Engineer: What is the target, and where does the antibody sit on it?

Analyst: It is a Cupin 2 conserved barrel domain-containing protein from an unclassified Devosia, possibly just one domain of it. The site is mostly loops, including a proline-rich stretch near the C-terminus, plus a little strand. Every structure and binding effect here is calculated, and none is measured.

Engineer: The target sequence is: MPKIDNSQPAGFDIPGVRFTPIASPSRGSSETGVWRARVEPGHEGVRHHMTREEIIVAVGGEGFVRTERGSEALKPGDAYAVPAFTEFELVAAPDVAFEVMVVLPVGGRAVVGSEPPFVPPWSA

The starting Fv, numbered sequentially along each chain, is: VH: QVQLVQSGAEVKKPGSSVKVSCKVSGGTLYFFATNWVRQAPGQGLEWMGRIFLILNTTNYAQKFQGRVTITADESTSTAYMELSSLRSEDTAVYYCARHGYGSGLAIWGQGTMVTVSS VL: DIQMTQSPSSLSASVGDRVTITCQASQDISDNLNWYQHKPGKAPNLLISDATSLQTGVPSRFSGSGSGTHFTFTISSLQPEDIATYYCQHLDDTSPTTFGQGTKLEIK

What touches what?

Analyst: VH makes most of the contacts. CDR-H1 and CDR-H2 lie against target I14, V46, V112, P116, F118, P121 and W122, a largely nonpolar surface. Hydrogen bonds join CDR-H3 to target R47 and S114, and the VH A33 backbone to target E115. VL D93 rests on target P116.

Engineer: The first candidate is VH F52W/L55T/Y101D. F52 contacts target E115 and P116, and L55 contacts P116 and F118. Y101 lies against R47 and V112 and hydrogen-bonds to the R47 backbone. How does it fare?

Analyst: It is predicted to be severely damaging, with no reliable binding pose. Tryptophan may crowd the loop, while threonine and aspartate give up nonpolar surface, but their effects cannot be separated.

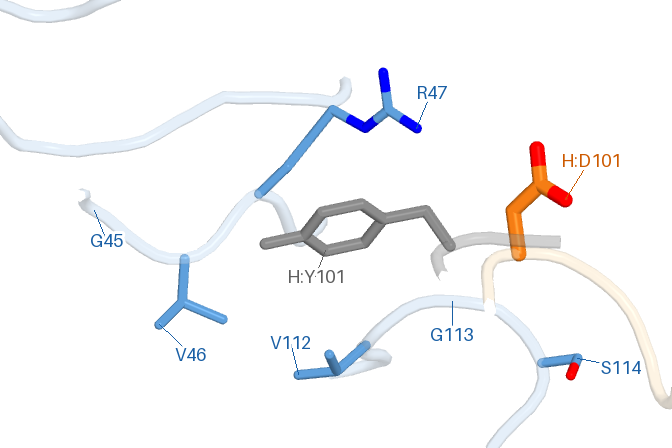
VH Y101D near target V46, R47 and V112, with the old side chain gray, the new one orange and target residues blue. The close-ups each come from a single predicted structure, whose polar contacts are dashed; the discussion ignores those that don't recur across predictions.

Engineer: What about VH F32N, where the phenylalanine leans on target V112?

Analyst: That mutation alone is computed to be highly unfavorable, and the complex has no dependable placement. A small polar amide is probably a poor partner for valine, and the ring may also support CDR-H1.

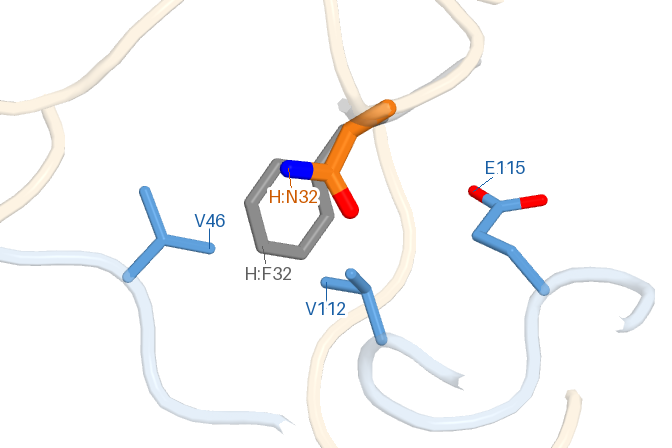
VH F32N with target V46, V112 and E115.

Engineer: And VH F32L/F52Y, changing the rings against target V112 and against E115 and P116?

Analyst: The pair is predicted to be very damaging, leaving the pose uncertain. Both replacements keep much of the hydrophobic character, so shape may matter, though either could be responsible.

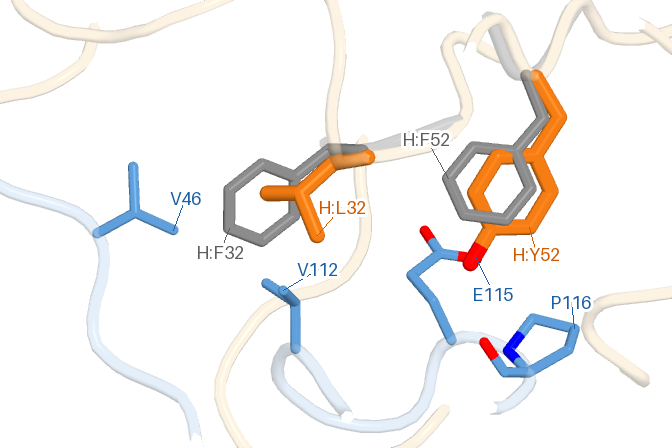
VH F32L/F52Y with target V112, E115 and P116.

Engineer: Take VH Y30F/I54V with VL S95Y. VH Y30 touches target I14 and W122, and VH I54 touches F118, P121 and W122. VL S95 has no consistent contact.

Analyst: Together they are predicted to be advantageous, and this becomes the working design. VH F30 keeps the same partners, VH V54 keeps F118 and P121 but leaves W122, and VL Y95 makes no lasting contact. Dropping a hydroxyl and trimming a side chain may suit this nonpolar patch, but no single mutation can be credited.

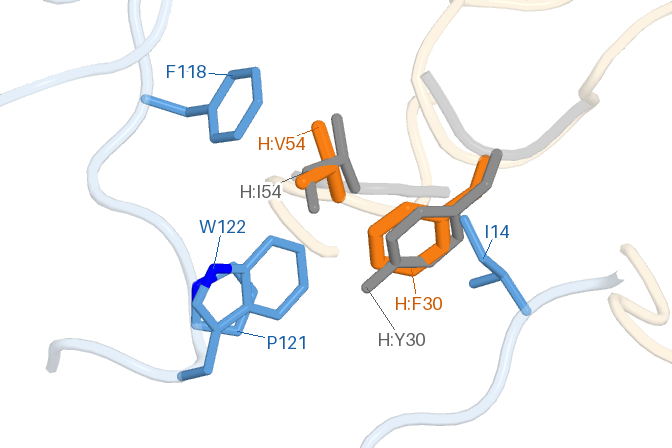
VH Y30F/I54V with target I14, F118, P121 and W122.

Engineer: On that background, what does VH G102R/S103D do? Both original residues form backbone hydrogen bonds to target S114.

Analyst: The result is computed to be strongly unfavorable. R102 only grazes S114, and D103 rests against it without a hydrogen bond. Larger, charged side chains plausibly push the loop out of its bonding geometry.

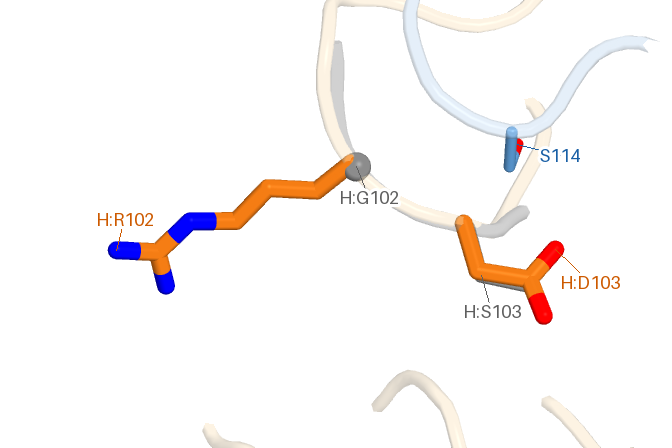
VH G102R/S103D beside target S114.

Engineer: VH L29 has no regular contact with the target. What happens with L29F?

Analyst: It is predicted to be tolerated, with essentially no change. F29 makes no regular contact either, which probably explains the indifference. The working design keeps leucine.

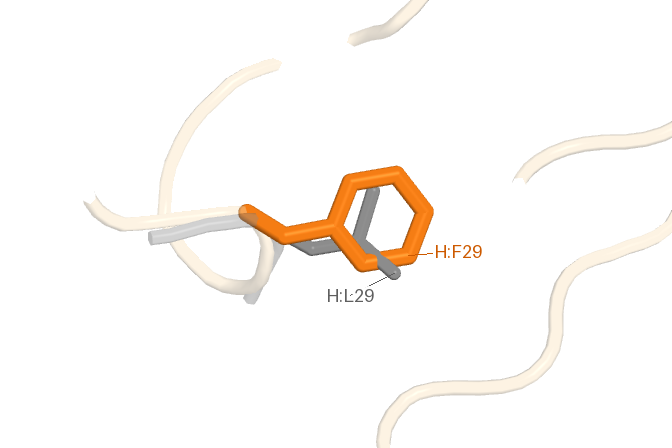
VH L29F, with no target residue near enough to draw.

Engineer: How about VH F32L/L55F? F32 sits on target V112, and L55 on F118.

Analyst: This is predicted to be badly damaging, and no trustworthy pose emerges. Both candidates containing F32L fare poorly, which casts suspicion on it, but a ring at VH 55 could also crowd target F118.

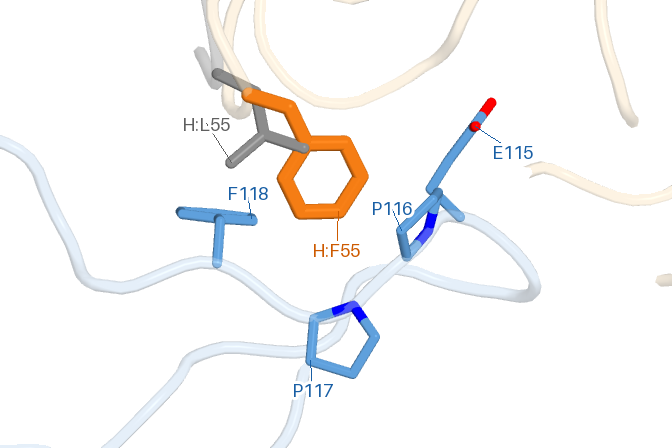
VH L55F with target P116, P117 and F118.

Engineer: Consider VH T28D/F30N/L55F. T28 brushes target V46, F30 lies against I14 and W122, and L55 against F118.

Analyst: The combination is computed to be very unfavorable, again without a settled pose. Asparagine likely covers I14 and W122 poorly, and aspartate brings charge near a valine. L55F recurs too, so the cause stays ambiguous.

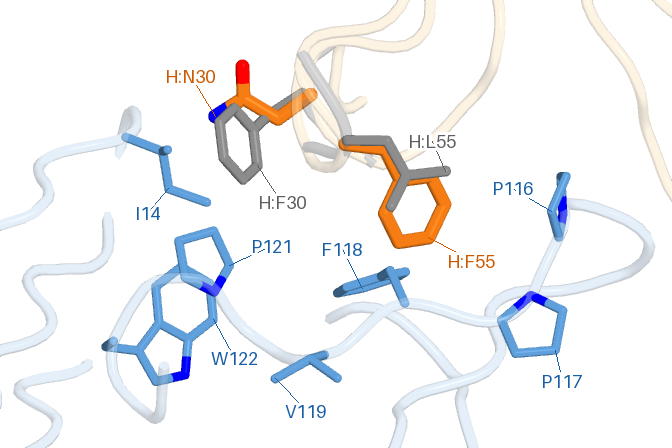
VH F30N/L55F with target I14, P116, F118 and W122.

Engineer: And VH Y101K/G102P? Y101 touches target R47 and V112 and bonds to the R47 backbone, while the G102 backbone bonds to S114.

Analyst: Those mutations are predicted to be heavily damaging, and the binding geometry is unresolved. Lysine would put positive charge beside an arginine. Proline restricts the backbone and lacks an amide hydrogen to donate. Either might disrupt CDR-H3.

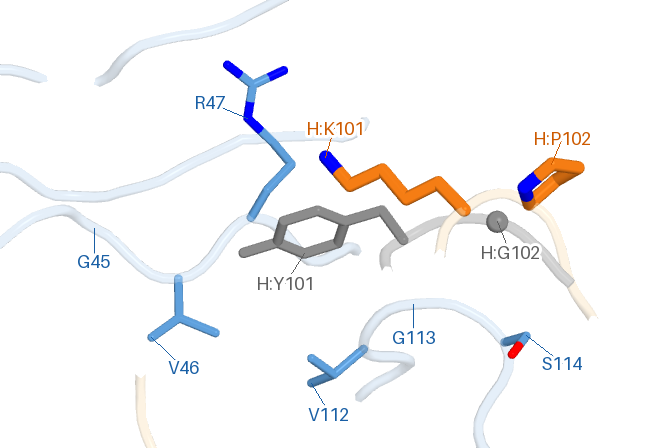
VH Y101K/G102P with target R47, V112 and S114.

Engineer: What of VH F32Y/F52H/Y101F? F32 meets target V112, F52 meets E115 and P116, and Y101 has its R47 hydrogen bond and contacts with R47 and V112.

Analyst: The set is computed to be markedly unfavorable. Y32 still touches V112. H52 contacts and hydrogen-bonds to E115 but loses P116. F101 stays against R47, without the hydrogen bond or the V112 contact. The new bond apparently fails to repay these losses, so keeping a ring at each position is not enough.

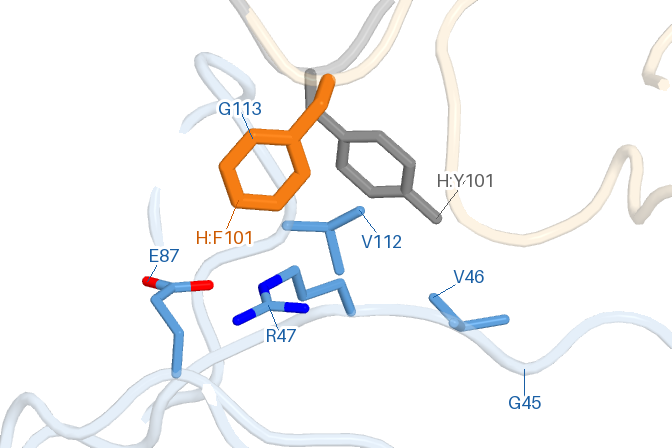
VH Y101F with target V46, R47 and V112.

Engineer: Now VH T58I/H99K. In the working design, T58 has no stable target contact, and H99 only skims target S114 and E115.

Analyst: This pair is predicted to be advantageous, and both mutations carry forward. K99 hydrogen-bonds to S114, including its backbone, and lies against E115 in a salt bridge. VH F30 gains target P121, while VL D93 comes close to the like-charged E115. A long, positive side chain plausibly suits this polar, acidic spot. I58 stays off the target, though an indirect contribution is possible.

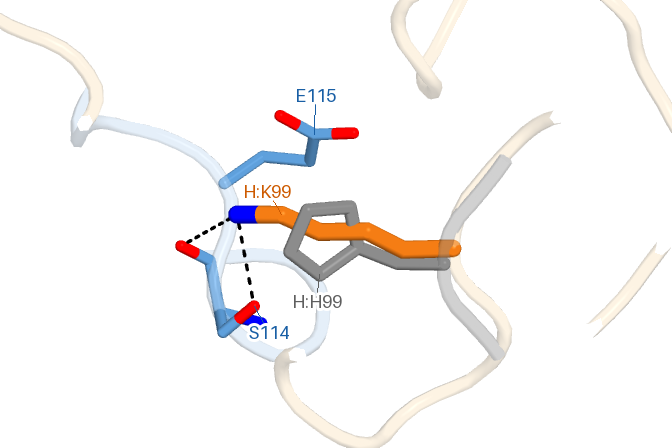
VH H99K with target S114 and E115.

Engineer: What about VH F31T/F52Y? F31 nestles among target I14, V46, V112, F118 and W122, and F52 meets E115 and P116.

Analyst: The prediction is that it is severely damaging, with no credible pose. Threonine is probably too small to fill that hydrophobic hollow, although F52Y also appears in an earlier poor candidate and may contribute.

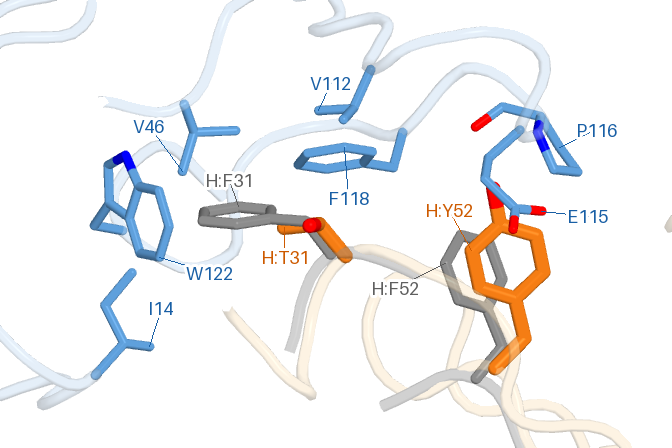
VH F31T/F52Y with target I14, V46, V112, P116, F118 and W122.

Engineer: VH F30Y/K99H restores two starting residues. F30 touches target I14, P121 and W122, and K99 has its S114 hydrogen bonds and E115 salt bridge.

Analyst: The reversal is computed to be unfavorable. Y30 loses W122. H99 still hydrogen-bonds to S114 but loses the backbone bond and E115. VH Y101 also leaves target G113, and VL D93 is no longer close to E115. This suggests that F30, K99 or both are useful.

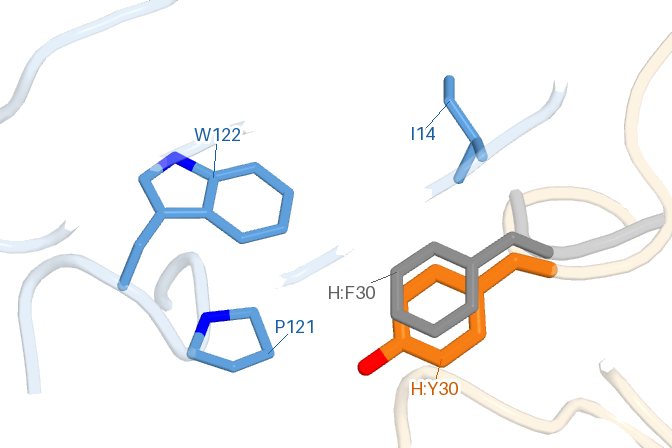
VH F30Y with target I14, P121 and W122.

Engineer: And VH F52L alone, replacing the ring against target E115 and P116?

Analyst: It is predicted to be advantageous and joins the working design. L52 keeps P116 and leaves E115, and VH K99 loses its contact and salt bridge with E115. The contacts do not explain the gain. A smaller nonpolar side chain may simply fit better, consistent with the poor candidates carrying tryptophan, tyrosine or histidine here, though those all have other mutations.

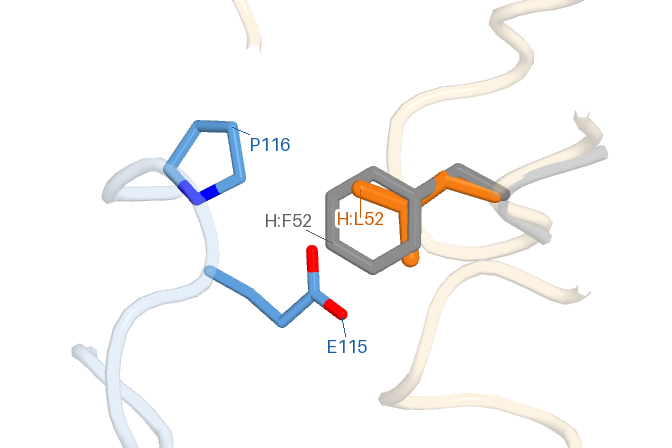
VH F52L with target E115 and P116.

Engineer: Which design comes out best overall?

Analyst: That one, carrying VH Y30F/F52L/I54V/T58I/H99K and VL S95Y. It is predicted to be far more favorable than the start, with a confidently modelled interface. Its sequence is: VH: QVQLVQSGAEVKKPGSSVKVSCKVSGGTLFFFATNWVRQAPGQGLEWMGRILLVLNTINYAQKFQGRVTITADESTSTAYMELSSLRSEDTAVYYCARKGYGSGLAIWGQGTMVTVSS VL: DIQMTQSPSSLSASVGDRVTITCQASQDISDNLNWYQHKPGKAPNLLISDATSLQTGVPSRFSGSGSGTHFTFTISSLQPEDIATYYCQHLDDTYPTTFGQGTKLEIK

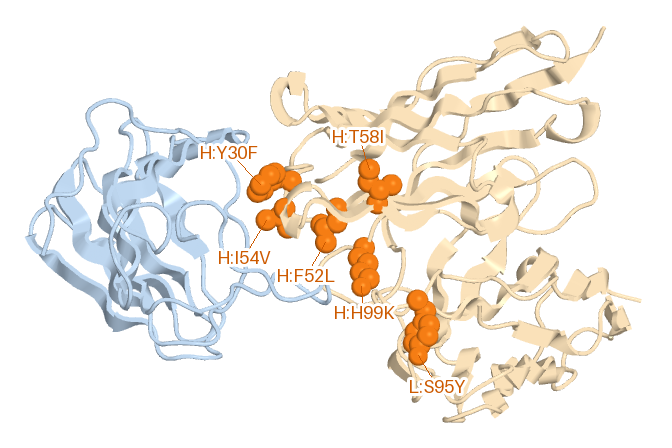
The whole final complex, with the target pale blue, the binder pale orange and side chains that differ from the start as orange spheres.

Engineer: So what does this target want from a binder?

Analyst: The predictions favor phenylalanines at VH 30, 31 and 32, covering target I14, V46, V112, F118, P121 and W122. Along target P116, F118 and P121, they favor modest aliphatic side chains, as in VH L52, V54 and L55.

On the polar side, they favor VH K99 and the G102 backbone bonding to target S114, and VH Y101 bonding to the R47 backbone. The VH A33 backbone bonds to target E115, while a salt bridge from VH K99 appears dispensable.

They argue against small polar replacements for the CDR-H1 rings, rings at VH 52 or 55, and charges or proline at VH 101 to 103. Only VH F32N and F52L show an effect in isolation, so the other preferences are inferred from combined mutations and contacts.